User: The target is thioredoxin, a small redox protein, from Amphimedon queenslandica: MFITARRDEYDIKDDADFKKRVLENKKPVVVDFHAVWCGPCRDLAPKLSKIVNSRDNKVDLAKVNIDHHQELAVNYGVAAVPTVMLMKDGKMITSFLGLISDKEIEDFVPKE

The starting binder is an antibody Fv, numbered sequentially along each chain: VH: EVQLQESGPSLVKPSQTLSLTCSVTGDSITDDVWSWIRKFPGNKLEYMGYIDYDGNASYHPSLKSRISITRDTSKNQHYLQLSSVTTEDTATYYCANMWDGYWGEGTLVTVSA VL: DIVLTQSPATLSVTPGDSVSLSCRASQSVYKYLHWYQQKSHESPRLLIKYADQLDSGIPSRFSGSGSGTDFTLSINSVETEDFGMYFCQQQAGPSSTFGGGTKLEIK

Predicted starting complex, target first:
């Protein structure tokens, strides 16, 4: 079996997984609400991944497909995609909607 | 450049299954999301469904009981099957990629006894 | 399903006229609204994506505006190659829908 250096980026499987890996996470979590049909989501995902991976496992990236997790998206008021939320201690700290610049993503993602 | 071409029978009898192939060149079908759309007489367009990067399909609810979208990655093709057709299924059928606005030329399928 | 209502159904103009085509959604589609052109015996051609983004290779005389439920496609100084059908499409959810189209024809 292959050994992976990091597990700081993952697809959310269900509500229990979201609770464990996002709400109960001791690290800040960037939550990317996305959909397969969403062009801006496709463009944003690699930018988020690159920046989160540069944080040396101090920040996680949780990816939520809204078509598979409709109730979760509704519960967090996600009305459009991409919506990206910064979560810490089980609470939403801030968010953005749409594709933003690399500099803006860098400023959004906690450095430490 | 991505090119798409629909193929299959132009005439299908009522109650049969309509089967169409979309052949894709210029891209791997695992690198995009692929849609089927049809245009009825009178210029009404209907989005039928799509197949995603992982081969998972999503269908319009009105067609869900009779539609299947599948793929063969080794042939770089995806397929539409529509069962129990009636004359109301007469349309020009298009395949398209979701992201970049590439559509095939379309193929007219007539459902007639 | 989100219903898209396009108006007018037919628009007759002389080359050089400037025109606007309307697309109204039955509920908010935010900015997930695209515009296509389709000429006789051709496949649809993407013009505008996400309400106001001009697709690559599309002439600058085309522009889009709007968000939510009310959207407009504008053609500044119509050219002879612009005659044909225009459709709007929404992708705000997994079930995409199209408008009924506006036929742009020569007066």
């Amino acid at each position: 079996m292959f050994i992976t250096a990091r597990r700081d980026e993952y697809d959310i499987k269900d509500d229990a997984d979201f609770k464990k890996r996002v709400l109960e996470n001791k690290k800040p979590v960037v939550v990317d609400f996305h959909a397969v049909w969403c062009g801006p989501c496709r463009d944003l995902a690699p930018k988020l991944s690159k920046i989160v991976n540069s944080r040396d496992n101090k920040v996680d990236l949780a990816k939520v497909n809204i078509d598979h997790h409709q109730e979760l998206a509704v519960n967090y008021g996600v009305a459009a995609v991409p919506t990206v939320m910064l979560m810490k201690d089980g609470k939403m700290i801030t968010s953005f909607l749409g594709l933003i610049s690399d500099k803006e993503i860098e400023d959004f993602v906690p450095k430490e | 450049e991505v090119q798409l071409q629909e193929s299959g029978p132009s005439l299908v009898k009522p109650s049969q299954t309509l089967s169409l192939t979309c052949s894709v060149t210029g891209d791997s079908i695992t690198d995009d999301v692929w849609s089927w759309i049809r245009k009825f007489p009178g210029n009404k367009l209907e989005y039928m469904g799509y197949i995603d990067y992982d081969g998972n399909a999503s269908y319009h609810p009105s067609l869900k009981s009779r539609i299947s979208i599948t793929r063969d990655t080794s042939k770089n093709q995806h397929y539409l099957q529509l069962s129990s057709v009636t004359t109301e299924d007469t349309a020009t059928y298009y395949c398209a990629n979701m992201w970049d606005g590439y559509w095939g030329e379309g193929t007219l399928v007539t459902v007639s006894a | 399903d989100i219903v898209l209502t396009q108006s007018p159904a037919t628009l007759s103009v002389t080359p050089g006229d400037s025109v606007s085509l309307s697309c109204r959604a039955s509920q908010s589609v935010y900015k997930y609204l695209h515009w296509y052109q389709q000429k006789s015996h051709e496949s649809p051609r993407l013009l505008i994506k996400y309400a106001d983004q001009l697709d690559s290779g599309i002439p600058s005389r085309f522009s889009g505006s709007g968000s939510g439920t009310d959207f407009t496609l504008s053609i500044n100084s119509v050219e002879t190659e612009d005659f044909g059908m225009y459709f709007c499409q929404q992708q705000a959810g997994p079930s995409s829908t199209f408008g009924g189209g506006t036929k742009l024809e020569i007066k």

Where does it sit?

Reply: The site spans target loop residues V36, W37, C38, V81, P82 and G98, helix residues G39, P40 and R42, and strand residue L97. Initially, heavy V33, Y50 and D52 rest against V36, heavy M98 against W37, and heavy W99 against W37, C38, G39 and R42. All structures and binding changes here are computed, with no measurement to confirm them. Each variant builds on the baseline, the best design so far.

User: I claim heavy D31S with light A92S and S95F improves binding. Do you agree?

Reply: Yes, it is predicted to bind better and becomes the baseline. In CDR-L3, light 92 grazes target W37 as either alanine or serine. Light 95 and heavy 31, in CDR-H1, have no lasting target contact before or after, so the contacts don't explain the gain.

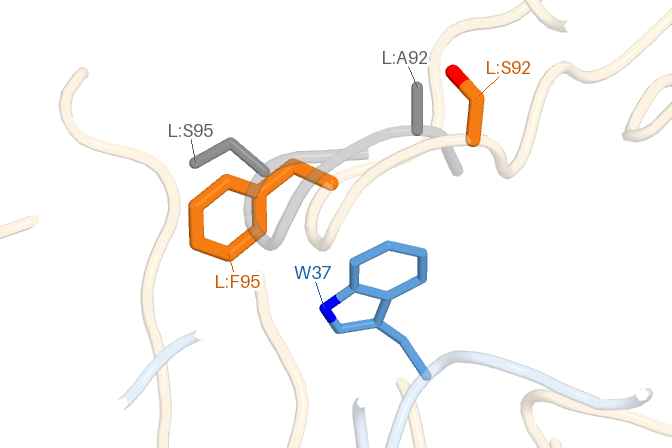
Light A92S and S95F near target W37, with old side chains gray, new ones orange and target residues blue. Dashes in these pictures mark polar contacts in a single prediction; the text follows the consensus of the predictions, so the two can differ.

User: Does heavy Y50A with Y53F hold the target more tightly?

Reply: Seemingly not; its predicted grip loosens greatly. Both CDR-H2 tyrosines lie against target V36 in the baseline, and the variant cannot be placed reliably. Losing the ring at heavy 50 is a bigger change than losing a hydroxyl at 53, but neither is tested alone.

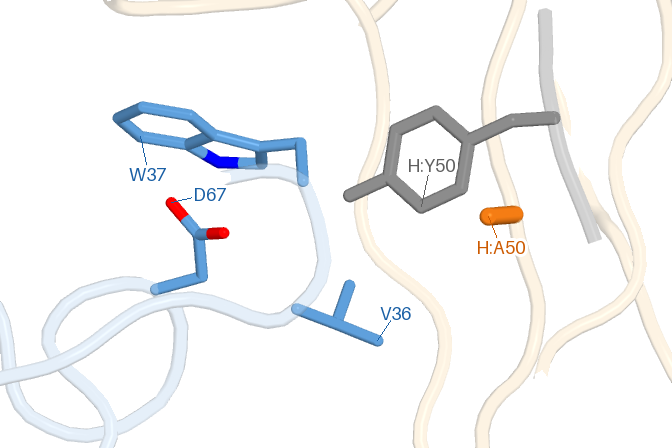
Heavy Y50A with target V36, W37 and D67.

User: Any benefit from heavy S58N with light S92P?

Reply: None; it's a predicted liability. Heavy 58, in CDR-H2, newly brushes target D67, which also gains a hydrogen bond from heavy Y50. Light P92 extends serine's faint W37 contact to C38 and G39. These additions don't explain the decline, though proline may constrain CDR-L3 unfavorably.

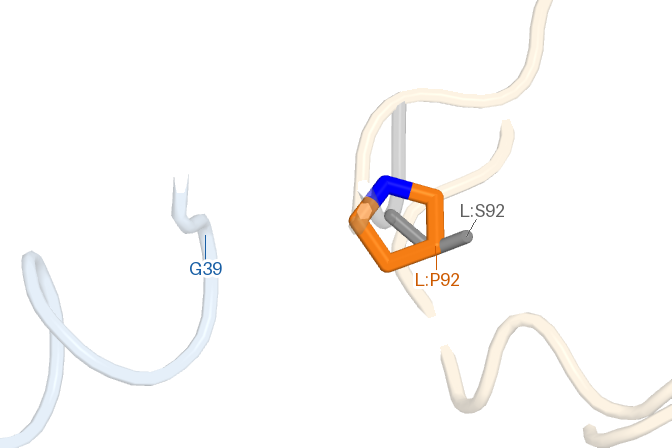
Light S92P near target G39, with the old binder laid onto the new pose.

User: Which binds more strongly, heavy Y53Q with W99T or the baseline?

Reply: Neither; they look equivalent in the predictions, so the baseline stays. Heavy Q53 only skims target V36. In CDR-H3, threonine swaps tryptophan's broad packing for glancing contacts with V36, W37 and R42, and heavy M98 leaves W37. A new hydrogen bond from light Q91 to the W37 backbone may compensate.

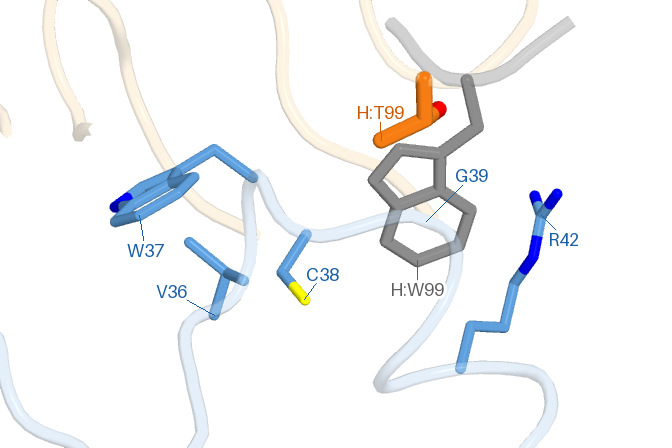
Heavy W99T with target V36, W37, C38, G39 and R42.

User: Is heavy W99F with light P94V better, worse or a tie?

Reply: Worse, as modelled. Heavy F99 covers the same target residues as tryptophan, and light 94, in CDR-L3, still meets W37. Unchanged partners leave the loss unexplained, and either mutation could be responsible.

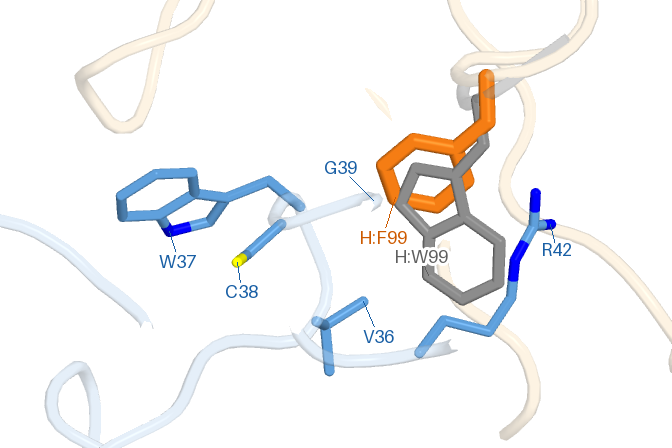
Heavy W99F with target V36, W37, C38, G39 and R42.

User: Would you expect light P94T alone to destabilise the complex?

Reply: Yes, that is the prediction. Threonine sits against target W37 just as proline does. Proline's rigid, nonpolar ring probably fits the indole better or holds the loop in shape, which could also apply to the valine variant.

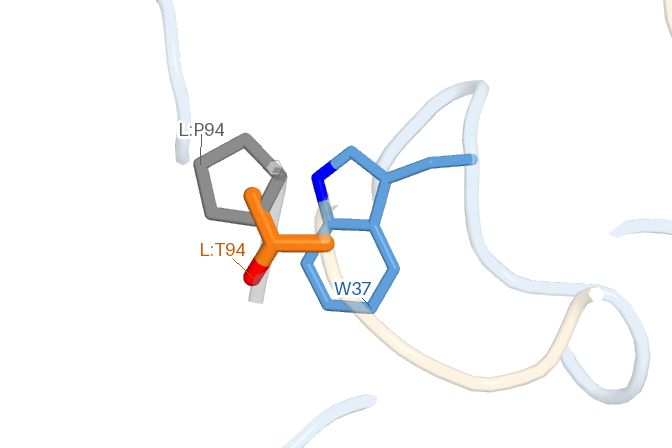
Light P94T beside target W37.

User: Suppose I say heavy A57T with G101F beats the baseline.

Reply: I disagree; it is predicted to bind worse. Neither position, in CDR-H2 and CDR-H3 respectively, has a steady target contact before or after, yet the pose moves. Heavy N56 meets target H68, light Y30 meets P40 and light K31 forms a salt bridge with D43, while heavy D52 leaves V36. Bulk in place of glycine may reshape CDR-H3.

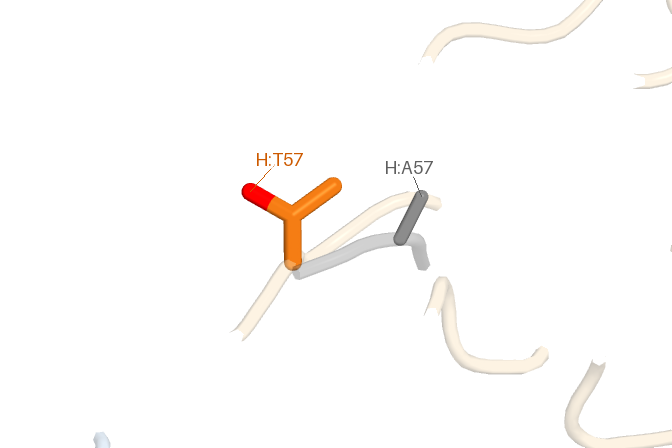
Heavy A57T, with no target residue close enough to draw.

User: Does heavy Y50D with Y53L tighten the grip?

Reply: Apparently not; predicted binding is far weaker, with no dependable pose. Both rings that lie against target V36 are gone, and a charged aspartate is probably a poor substitute beside that nonpolar side chain.

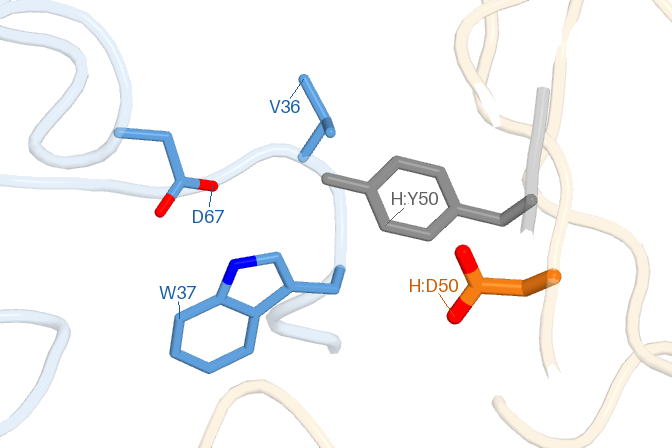
Heavy Y50D with target V36, W37 and D67.

User: Is anything gained from heavy D52E with light G93F and P94G?

Reply: No, the combination is predicted to hurt. Heavy E52 keeps target V36 and hydrogen-bonds to H68. Light 93 goes from grazing W37 to nestling against I66, A73, V74, V78 and A79. Heavy Y50 hydrogen-bonds to D67, light Y32 reaches A80 and light Q91 reaches W37. Light G94, however, hardly meets W37, and losing proline may outweigh those additions.

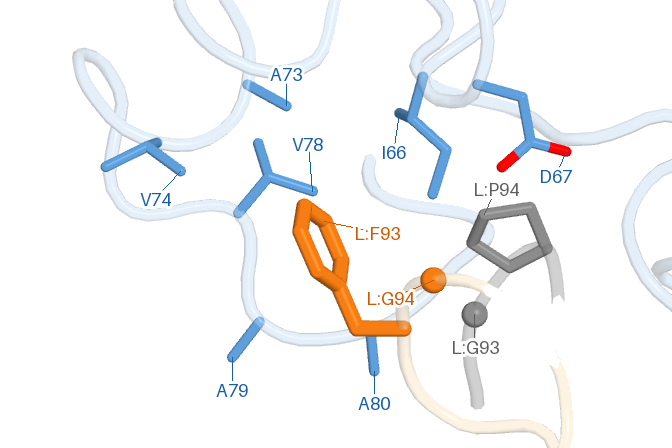
Light G93F and P94G with target I66, D67, A73, V74, V78, A79 and A80, the old binder laid onto the new pose.

User: How does heavy M98K with light V29I rank against the baseline?

Reply: The variant appears stronger in the predictions, and both mutations carry forward. Heavy 98, in CDR-H3, lies against target W37 either way, while light 29, in CDR-L1, stays off the target. Lysine's hydrocarbon stem and positive tip can suit an aromatic ring, but its share of the gain is unknown.

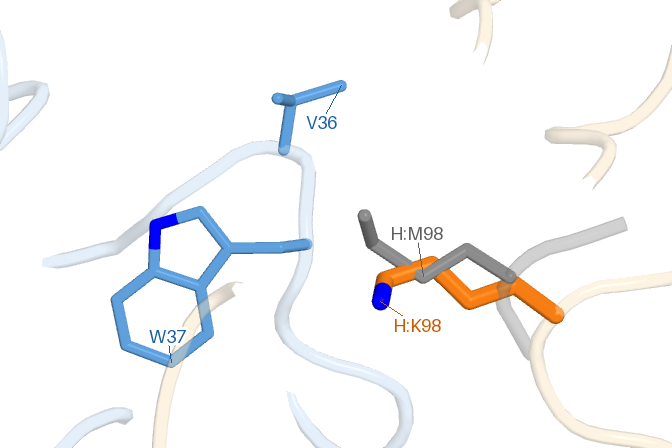
Heavy M98K with target V36 and W37.

User: How would you tag heavy K98M with G101L: better, worse or tie?

Reply: Far worse, by prediction. Heavy 98 keeps target W37 and 101 still has no steady contact, but the binder shifts. Heavy Y50 gains V36, while heavy W99 loses its hydrogen bond to the W37 backbone, heavy D100 its salt bridge with R42, and light Y30 its contact with L97. Both variants replacing heavy G101 move the pose, suggesting glycine matters, though reverting the lysine may contribute.

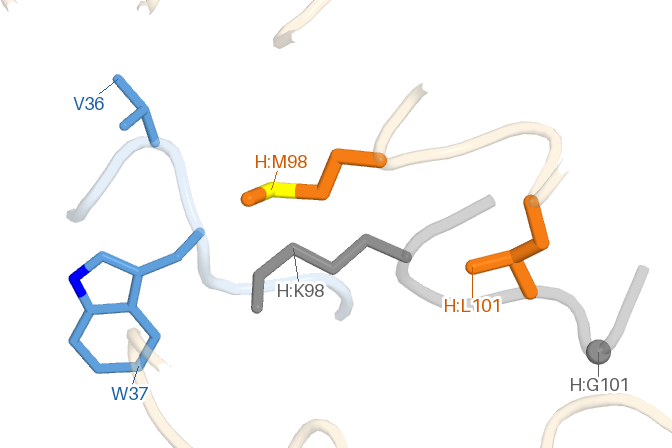
Heavy K98M and G101L with target V36 and W37.

User: Should heavy Y50P with light Y32D and P94A destabilise the complex?

Reply: Yes, severely in the model, which finds no trustworthy pose. In the baseline, heavy Y50 and light P94 both press on target W37. Light Y32, in CDR-L1, lies against P40 and hydrogen-bonds to the V81 backbone, a double role aspartate is probably too short and polar to fill. The blame cannot be divided.

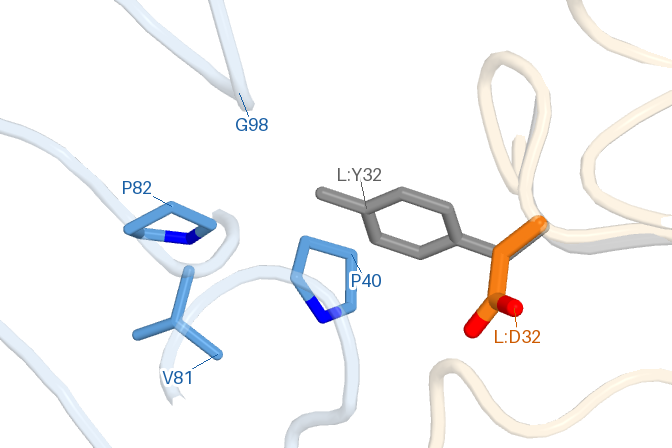
Light Y32D with target P40, V81, P82 and G98, the variant laid onto the earlier pose.

User: My claim is that heavy D32G makes a better binder. Agree or disagree?

Reply: Agree; predicted binding improves, and this becomes the baseline. The CDR-H1 aspartate only brushes target R42, and glycine gives that up. Heavy W99 moves its hydrogen bond from the W37 backbone to that of V36 and stops packing against W37 and C38. Removing the side chain may let the neighboring loops settle more comfortably.

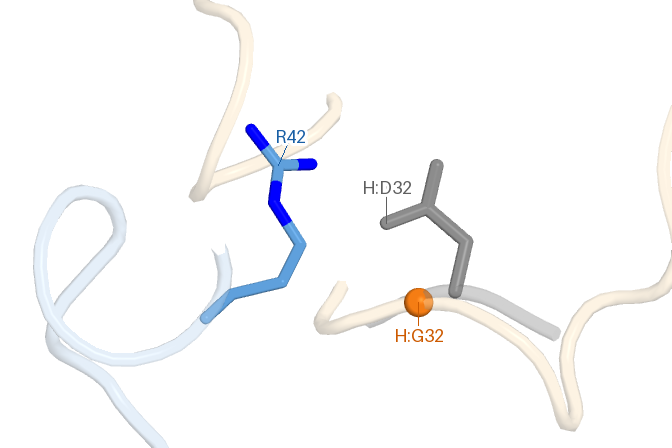
Heavy D32G near target R42.

User: Does heavy N56D with light D52N hold on more firmly?

Reply: It seems not; the modelled hold weakens. These CDR-H2 and CDR-L2 positions have no lasting target contact in either form. Relocating a negative charge might act at a distance, but the contacts offer no explanation.

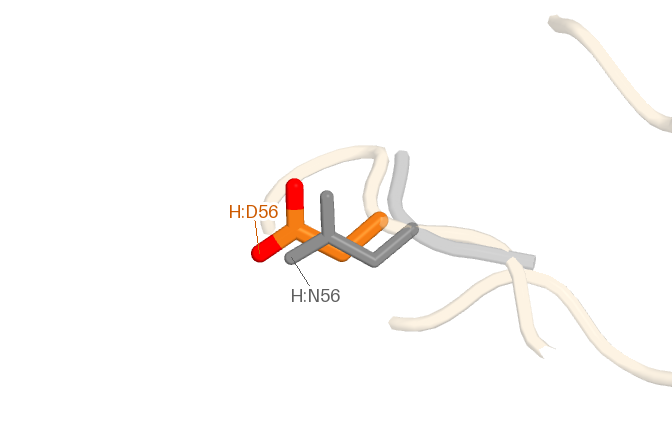
Heavy N56D, with no target residue near enough to draw.

User: Any benefit from light S92P by itself?

Reply: None; it's a large predicted liability. Proline still grazes target W37 and now also A80 and V81. Light Y30 gains A79 and A80, and light Y32 gains A80 but loses P40. Proline seems to disturb how the light chain sits, consistent with the earlier variant containing it.

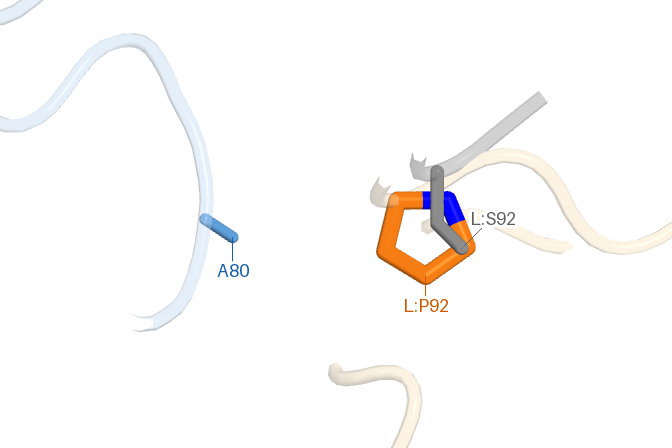
Light S92P near target A80.

User: Which is stronger, heavy Y50W with D100L or the baseline?

Reply: The baseline, by a wide predicted margin; the variant has no reliable pose. Leucine cannot keep the salt bridge between heavy D100, in CDR-H3, and target R42. Tryptophan may also be too bulky where heavy Y50 meets W37. Either could account for the loss.

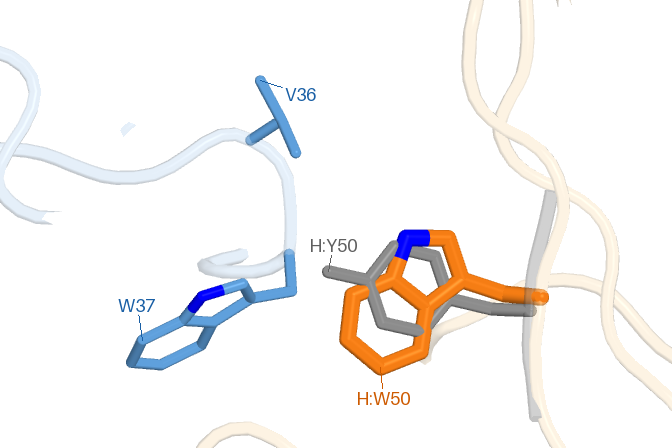
Heavy Y50W with target V36 and W37, the variant laid onto the earlier pose.

User: Which design is best overall?

Reply: The one carrying heavy D31S, D32G and M98K with light V29I, A92S and S95F: VH: EVQLQESGPSLVKPSQTLSLTCSVTGDSITSGVWSWIRKFPGNKLEYMGYIDYDGNASYHPSLKSRISITRDTSKNQHYLQLSSVTTEDTATYYCANKWDGYWGEGTLVTVSA VL: DIVLTQSPATLSVTPGDSVSLSCRASQSIYKYLHWYQQKSHESPRLLIKYADQLDSGIPSRFSGSGSGTDFTLSINSVETEDFGMYFCQQQSGPFSTFGGGTKLEIK

It is predicted to bind far better than the start, with a confidently modelled interface.

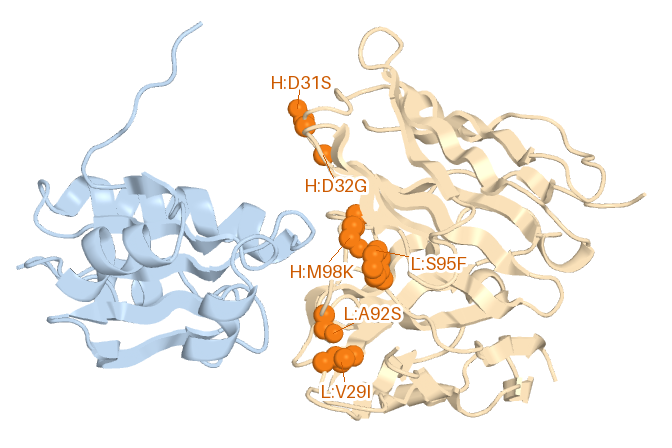
The whole final complex, with the target pale blue, the binder pale orange and side chains differing from the start as orange spheres.

User: What does this target want from a binder?

Reply: The predictions favor surrounding target W37 with rings and hydrocarbon, here heavy Y50, the stem of heavy K98 and light P94, with heavy Y53 against V36. Target R42 pairs with an acid, heavy D100. Heavy W99 covers G39 and R42 and hydrogen-bonds to the V36 backbone, although one variant with threonine there ties. Tyrosines suit the rest: light Y32 and Y50 on P40, light Y32 also packing and hydrogen-bonding at V81, and light Y30 on L97.

They favor glycine over aspartate at heavy 32, and disfavor proline at light 92 or losing it at light 94. Replacing heavy Y50 or enlarging heavy G101 also looks risky, though those changes always come with others. Extra contacts alone are a poor guide, since several variants gain them and are still predicted to bind worse.